# Designing a nanobody against cytochrome b5

The target is cytochrome b5 from a Sphingobacteriaceae bacterium, possibly a single domain of the protein.

Target sequence: MSEVTLPKFSKNQLALRNGQDKPEIWVAYLGKIYDVTESRLWLNGKHYQHWAGQDLTEELAEAPHTDTVFSRLKLVGILS

Its site is built mostly from helices and loops. Hydrophobic residues such as V36, W42, W51, L60 and F70 lie alongside charged ones such as E59 and R72.

The binder is a nanobody, numbered sequentially along its chain and not by an antibody scheme.

Starting sequence: EVQLVESGGGLVQAGGSLRLSCVASGIIEDLDFVAWYRQPPGNERDWVATIILGLVDYADSVKGRFTVSRDNAKNTLYLQMNSLEPEDTATYYCWDFFGKIWGQGTLVTVSS

Predicted structure:
Amino acid sequence: MSEVTLPKFSKNQLALRNGQDKPEIWVAYLGKIYDVTESRLWLNGKHYQHWAGQDLTEELAEAPHTDTVFSRLKLVGILS
Amino acid sequence: EVQLVESGGGLVQAGGSLRLSCVASGIIEDLDFVAWYRQPPGNERDWVATIILGLVDYADSVKGRFTVSRDNAKNTLYLQMNSLEPEDTATYYCWDFFGKIWGQGTLVTVSS
Repeated sequence: MSEVTLPKFSKNQLALRNGQDKPEIWVAYLGKIYDVTESRLWLNGKHYQHWAGQDLTEELAEAPHTDTVFSRLKLVGILS
Repeated sequence: EVQLVESGGGLVQAGGSLRLSCVASGIIEDLDFVAWYRQPPGNERDWVATIILGLVDYADSVKGRFTVSRDNAKNTLYLQMNSLEPEDTATYYCWDFFGKIWGQGTLVTVSS
């Protein structure tokens, strides 16, 4: 996907991608939205409702090297 | 009630190996957004690794020597530490970014 014209999504549209309302699991971080649906392999049936479909910027504010890890996730849009 | 418990520390000679464990309890705190830190005696806590949904980034000082893995059936995160050096001596902690809690820590002492 080209980063020149990434699609924009509202917080409500993000929230639907929680793996239950819609099959995708998305998270936002620093204004960018990432598709983490394939993380189900890591989750192996564990609960993910406390973070799926949410903007995690504040929760991860003190997490070191989070940008490096997020650069390896699939970018799907911009939170607006 | 959510708890993080580290274990596996001990005394090891330089060049040796140890595997640390971090066990989460509770319904929601399950090691998806966590970090390993260490606190050398008399010093500030240092970052070791960040784990986000199975992807890991390591501090330069431990890259190639330390590896994170997990056993979801046991809700356990592991830190495999190889080629240990005296500078790795510290109390090691896991930290959950959502619960904002530390474990009690496990002491690793690397002798020369």

All structures and changes in binding described here come from computation, not measurement. Each mutant is built on the running best and compared with it. Swapped residues always belong to the binder, and the residues they touch belong to the target.

## Contacts across the CDR loops

In CDR1, D30 rests against the target's K46. What does D30N do to binding? Predicted binding is essentially unaltered, so the starting design remains the running best. N30 still touches K46 and adds a hydrogen bond to the backbone of H47. The negative charge seems dispensable here.

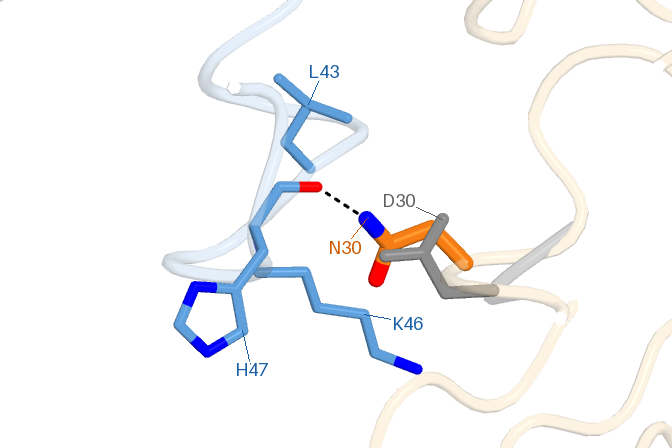
The binder's D30N near target L43, K46 and H47, with the old side chain gray, the new one orange and target residues blue. Throughout, dashed lines are the polar contacts of just the one model drawn; the text follows the consensus of the predictions, so the two can differ.

In CDR2, G54 grazes the target's W42. In CDR3, F97 covers L60, A63 and P64, while F98 meets H50, W51, L56 and E59. Would G54E+F97Y+F98E be a step backward? Yes, predicted binding worsens sharply, and no reliable pose emerges. New acidic groups beside hydrophobic surface and the target's E59 may be responsible, though the swaps cannot be separated.

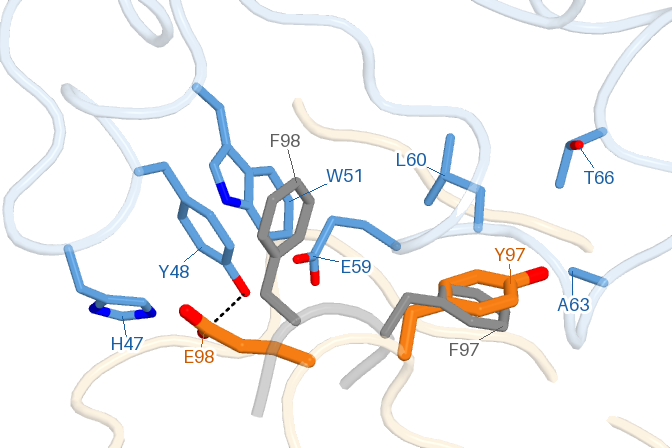
Binder swaps F98E and F97Y, with target residues including W51, E59, L60 and A63.

Within CDR2, T50 hydrogen-bonds to the backbone of the target's P64, and L53 lies against V36, S39 and W51. How does T50R+L53R affect binding strength? It is predicted to fall steeply, and the binder cannot be placed with confidence. Long, charged arginines probably suit neither a close backbone contact nor a largely hydrophobic patch.

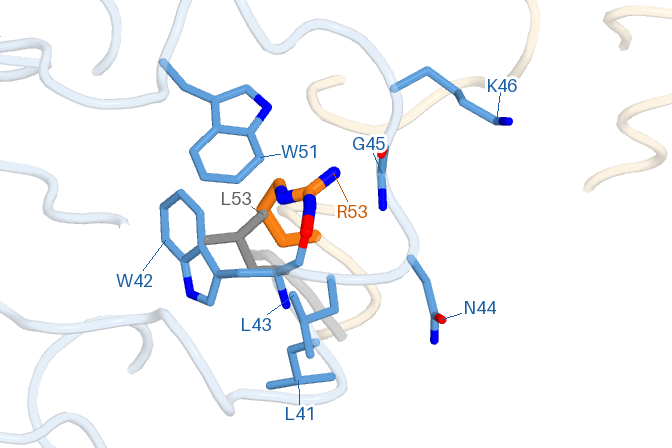
The binder's L53R, with target residues including W42, L43 and W51.

Also in CDR2, I52 touches the target's T66, V69 and F70, and D57 touches T68. What is the consequence of I52M+D57R? Computed binding is reduced. M52 trades F70 for L60, while R57 shifts to V69 and comes close to the target's R72. The backbone hydrogen bond from binder V56 to R72 disappears. Repulsion between the arginines is a plausible cause, but the methionine may contribute.

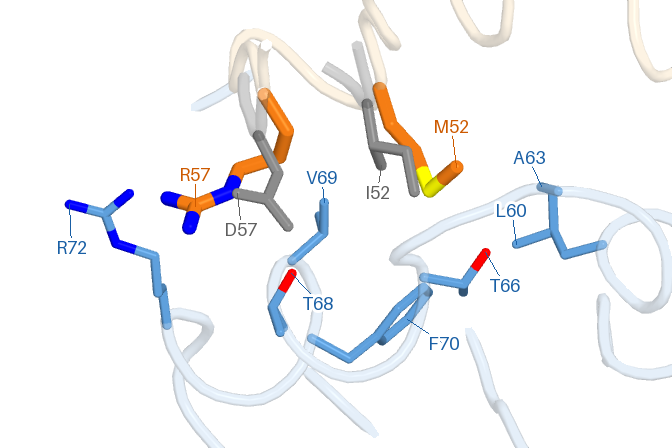
Binder swaps I52M and D57R, with target residues including T66, T68, V69 and R72.

Recall that D30 touches the target's K46, D57 touches T68, and F98 spans H50, W51, L56 and E59. Would D30N+D57E+F98L set the binder back? No, the prediction is more like standing still, and the mutant is not kept. E57 reaches V69 as well as T68 and forms a salt bridge with R72. However, N30 has no lasting contact, and L98 keeps only W51 and E59. Gains and losses may cancel, or each may matter little.

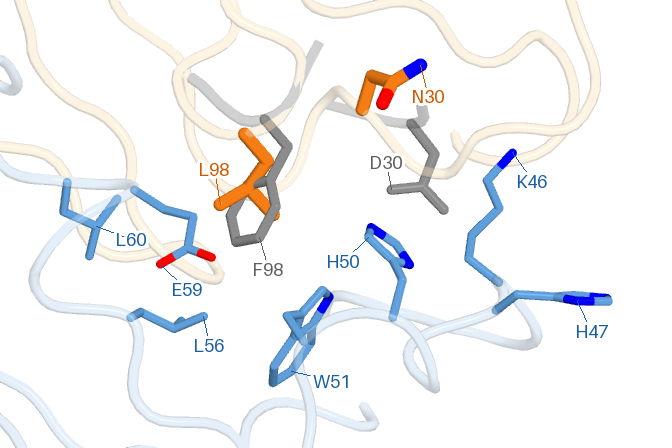
Binder swaps F98L and D30N, with target residues including K46, H50, W51 and E59.

L31 in CDR1 only brushes the target's W42, while F98 still lies across H50, W51, L56 and E59. What impact does L31I+F98L have? Predicted binding strength increases, and this mutant becomes the running best. I31 makes no persistent contact, and L98 touches W51 and E59. Elsewhere, binder D30 leaves K46 to hydrogen-bond with H50, binder A35 meets P64, and binder W95 meets E62, although some other contacts lapse. The gain may come from the loops settling differently, and neither swap can claim it alone.

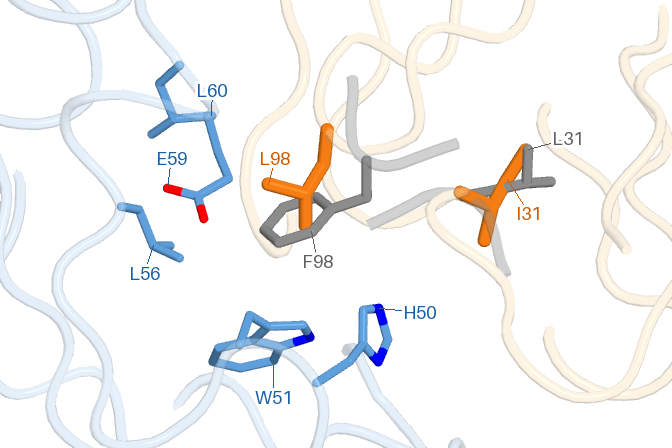
Binder swaps F98L and L31I, with target H50, W51, L56, E59 and L60.

## CDR2 and its neighbours

I52 lies against the target's T66, V69 and F70, L53 against V36, S39 and W51, and F97 now against L60 and A63. What does I52L+L53F+F97V mean for binding? Computed binding is enhanced, and these swaps are carried forward. L52 keeps T66 and V69, and V97 keeps A63. F53 reaches V27, V36, W51, L56, F70 and L73, which suggests that its ring fills a hydrophobic pocket that leucine only partly occupies. This mutant alone cannot apportion the credit.

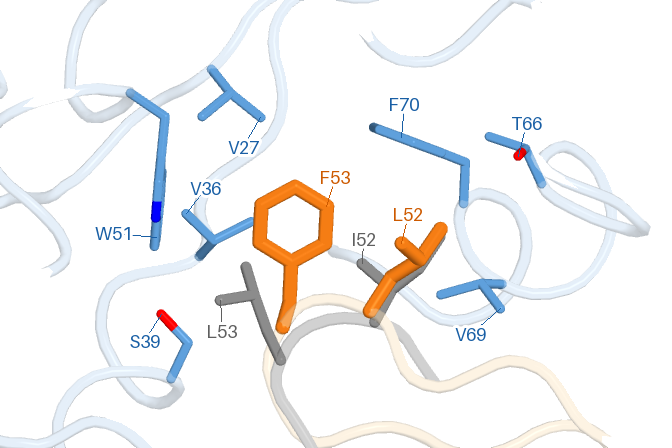
Binder swaps L53F and I52L, with target residues including V27, V36, W51 and F70.

D57 still sits against the target's T68. Would D57V be a step backward? No, it is a predicted step forward and the new running best. V57 keeps the T68 contact, while binder F33 regains L56 and the framework's N72 meets L43. A small nonpolar side chain can cover threonine's methyl group without the cost of stripping water from a charge, which may explain the gain.

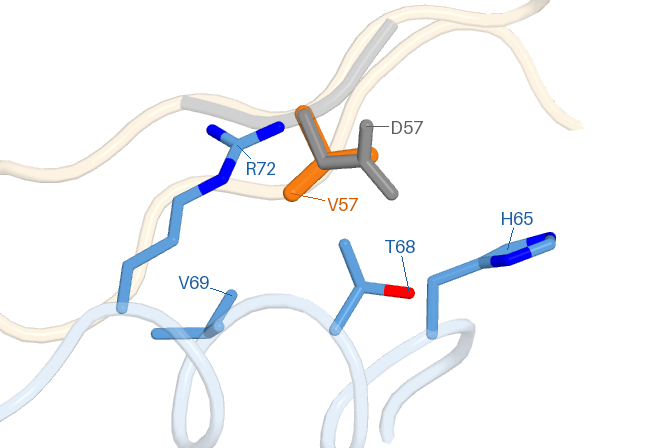
The binder's D57V, with target H65, T68, V69 and R72.

In CDR1, I27 has no regular contact with the target, whereas F33 lies against W51, L56 and L60. How does I27Q+F33Y change binding strength? The predicted decrease is large. Q27 also stays clear of the target. Y33 touches and hydrogen-bonds to W51 but loses both leucines. Its hydroxyl probably fits poorly on this hydrophobic surface, though an effect of I27Q on the loop cannot be excluded.

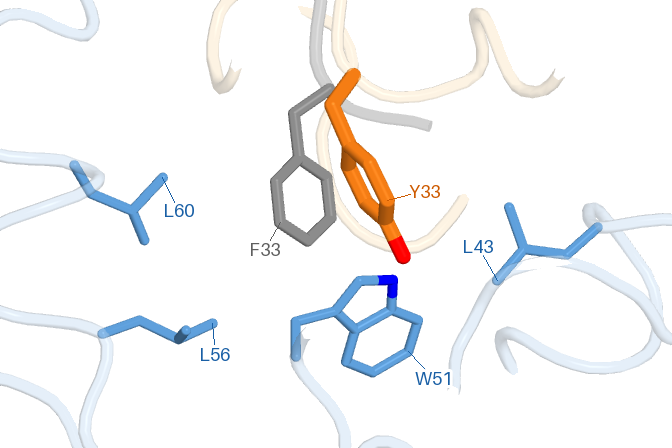
The binder's F33Y, with target L43, W51, L56 and L60.

Nearby, I28 makes no sustained contact with the target either. What follows from I28T? Modelled binding is reduced. T28 gains a hydrogen bond to the backbone of the target's N44, but binder D30 loses H47, and binder D32 loses both L43 and its hydrogen bond to W51. The isoleucine may help shape CDR1, so the new bond could come at its neighbours' expense.

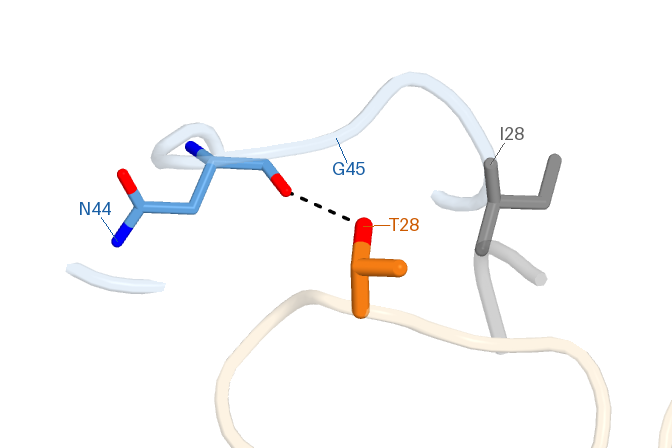
The binder's I28T near target N44 and G45, with the old binder laid onto the new pose.

In the running best, F53 contacts the target's V27, V36, W51, L56, L60, F70 and L73. Would F53V cost the binder anything? Yes, predicted binding worsens greatly. V53 touches only V36, S39 and W51, with a backbone hydrogen bond to S39. Valine is hydrophobic but apparently too short to fill the pocket.

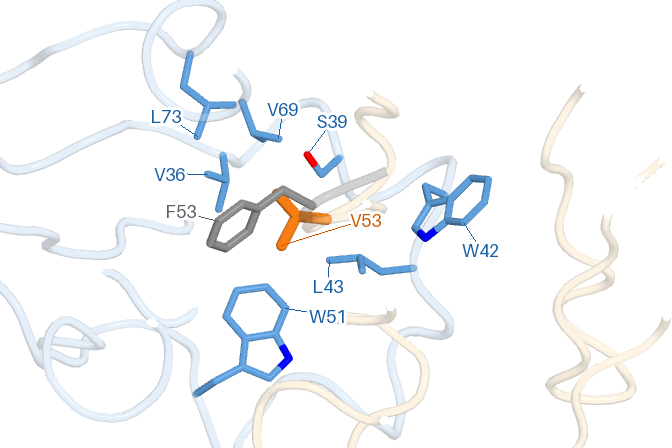
The binder's F53V, with target residues including V36, S39, W51 and L73.

D30 now rests against the target's H47. What is the impact of D30P? Computed binding strength decreases. P30 touches L43 and K46 instead, and the hydrogen bonds from binder D32 to W51 and from binder T50 to P64 are lost. Since asparagine was tolerated earlier, proline's rigid backbone is a likelier cause than the missing charge.

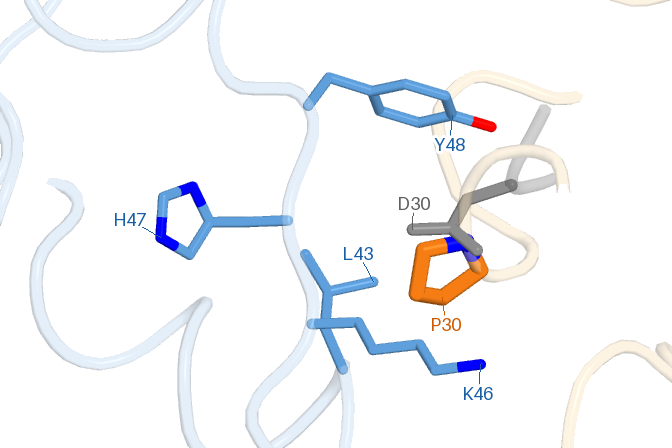
The binder's D30P, with target L43, K46, H47 and Y48.

## The target's hydrophobic pocket and its rim

T50 holds the backbone of the target's P64, F53 occupies the pocket, and L98 now touches E59. What does T50N+F53D+L98Y do to binding? Predicted binding is greatly reduced. The binder adopts a different pose, with N50 at the target's P7 and K8, D53 in salt bridges with R17 and K22, and Y98 at W26, D35 and V76. Burying an aspartate in the pocket would be costly and may drive the move, although the other swaps could share the blame.

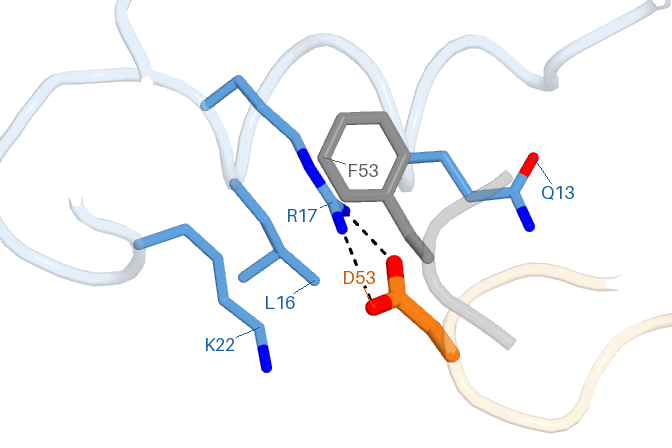
The binder's F53D near target Q13, L16, R17 and K22, with the old binder laid onto the new pose.

F53 reaches across the pocket to the target's V27, F70 and L73, where the starting design had a leucine. Would F53L be a step backward? Yes, and a large one in the prediction. L53 keeps V36 and W51 and makes a backbone hydrogen bond to S39, but gives up the rest of the pocket. This single reversal supports a major role for the ring in the earlier gain from I52L+L53F+F97V.

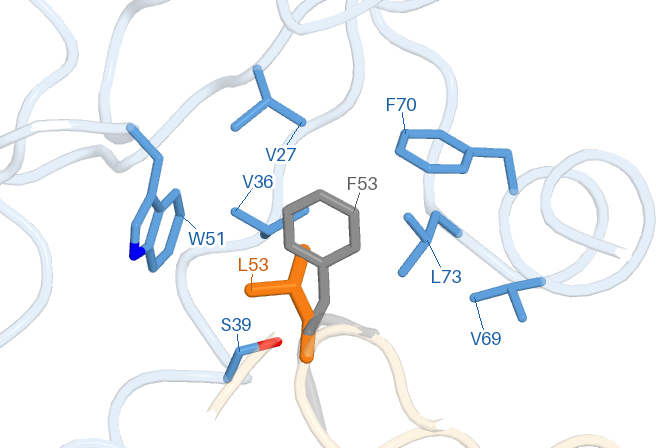
The binder's F53L, with target residues including V27, V36, W51, F70 and L73.

Next door, L52 touches the target's T66 and V69. How does restoring isoleucine with L52I affect binding strength? It is predicted to decrease. I52 touches the same residues, so its own contacts do not explain the result. Binder F33 and F53 both lose the target's L56, hinting that branching close to the backbone changes how the rings sit.

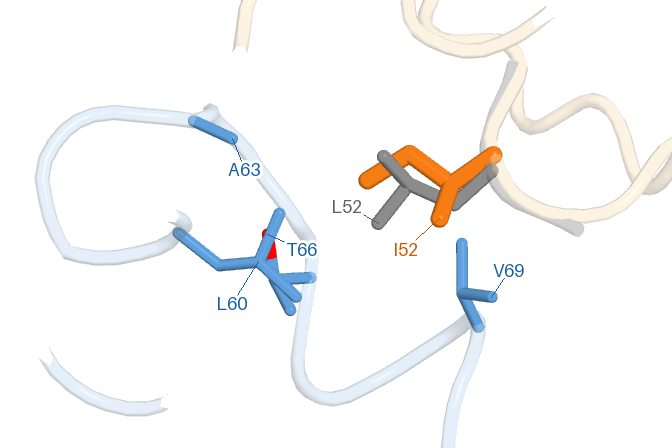
The binder's L52I, with target L60, A63, T66 and V69.

Along CDR2, T50 bonds to the backbone of the target's P64, L52 covers T66 and V69, and G54 skims W42. What is the consequence of T50I+L52N+G54F? Computed binding is much reduced, and no dependable pose is found. The swaps remove a hydrogen-bonding hydroxyl, put a polar group against V69 and add bulk where there was no side chain. Any of these could be responsible.

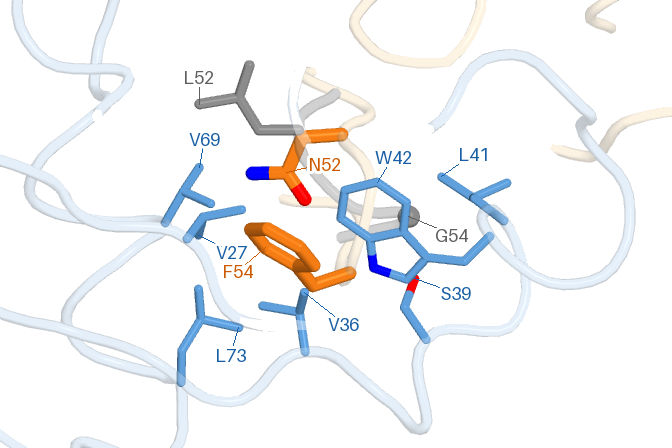
Binder swaps G54F and L52N, with target residues including V36, W42, V69 and L73.

Consider L52 by itself again, against the target's T66 and V69. Would L52S set the design back? Yes, predicted binding worsens substantially. S52 retains only V69, and CDR1 loses contacts with the target's H47, W51 and L56. Serine is probably too small and polar to cover this surface or support the neighbouring residues.

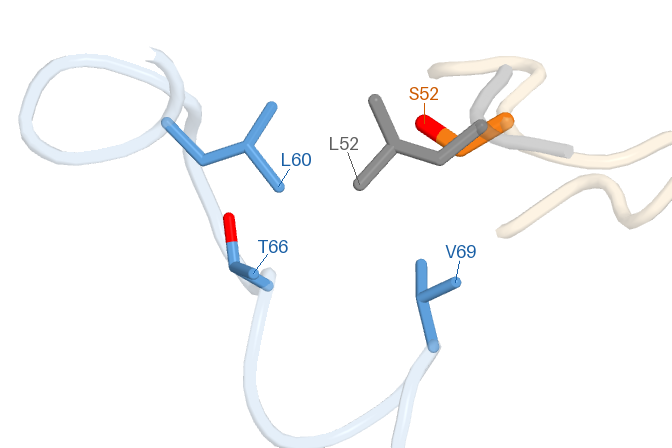
The binder's L52S, with target L60, T66 and V69.

F33 lies against the target's W51, L56 and L60, and L55 in CDR2 against V69, R72 and L73. K100 in CDR3 touches E62 and hydrogen-bonds to the backbone of E59. What impact does F33G+L55W+K100L have? Predicted binding strength drops sharply, leaving no trustworthy pose. Removing a ring, enlarging a leucine and taking a positive charge away from acidic residues could each do harm, and this mutant cannot distinguish among them.

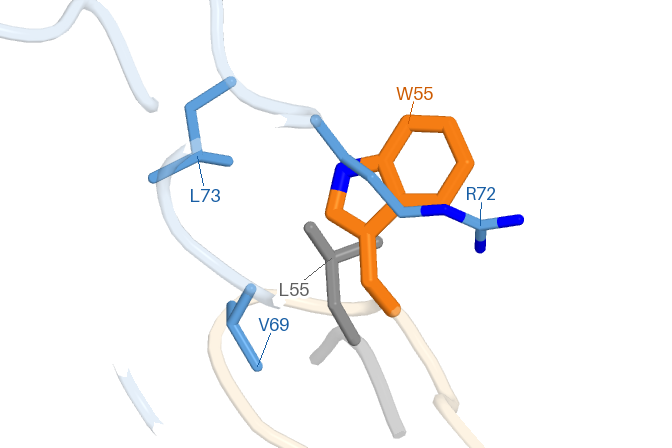
The binder's L55W, with target V69, R72 and L73.

## What the target wants from a binder

The best design overall carries L31I+I52L+L53F+D57V+F97V+F98L. It is predicted to bind far better than the starting design, and its interface is modelled with confidence.

Final sequence: EVQLVESGGGLVQAGGSLRLSCVASGIIEDIDFVAWYRQPPGNERDWVATILFGLVVYADSVKGRFTVSRDNAKNTLYLQMNSLEPEDTATYYCWDVLGKIWGQGTLVTVSS

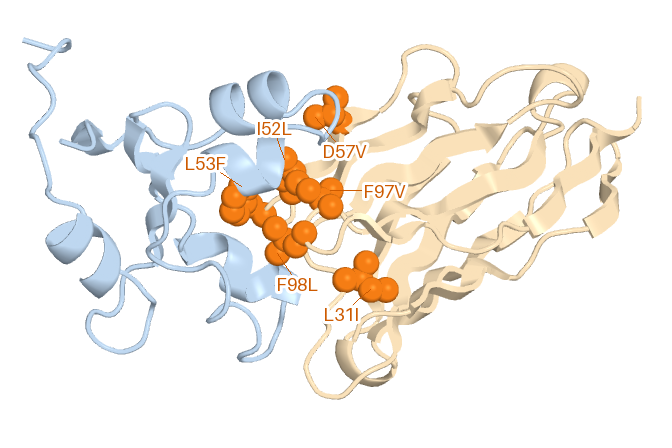
The whole final complex, with the target pale blue, the binder pale orange and the side chains that differ from the start as orange spheres.

Above all, the predictions favor phenylalanine at binder position 53, in the pocket lined by the target's V27, V36, W51, L56, L60, F70 and L73. Leucine and valine are much poorer there. At position 52, against T66 and V69, they favor leucine over isoleucine and especially over serine. At position 57, against T68, they favor small, nonpolar valine over aspartate.

With less certainty, because these positions changed only in combinations, they favor keeping the binder's F33 on the target's W51, L56 and L60, and its L55 on V69, R72 and L73. The same goes for glycine at 54 and for the hydrogen bonds that binder T50 and K100 make to the target's backbone. Modest aliphatic side chains suffice at 97 and 98. In CDR1, the predictions favor retaining I28, and position 30 accepts aspartate or asparagine in the starting design.

The predictions argue against proline at 30 and, more tentatively, against charge at 53, a hydroxyl on the ring at 33, or a positive charge near the target's R72. New hydrogen bonds and salt bridges repeatedly appear without any predicted gain, so the stronger guide on this target is how well hydrophobic side chains fit the pocket and its rim.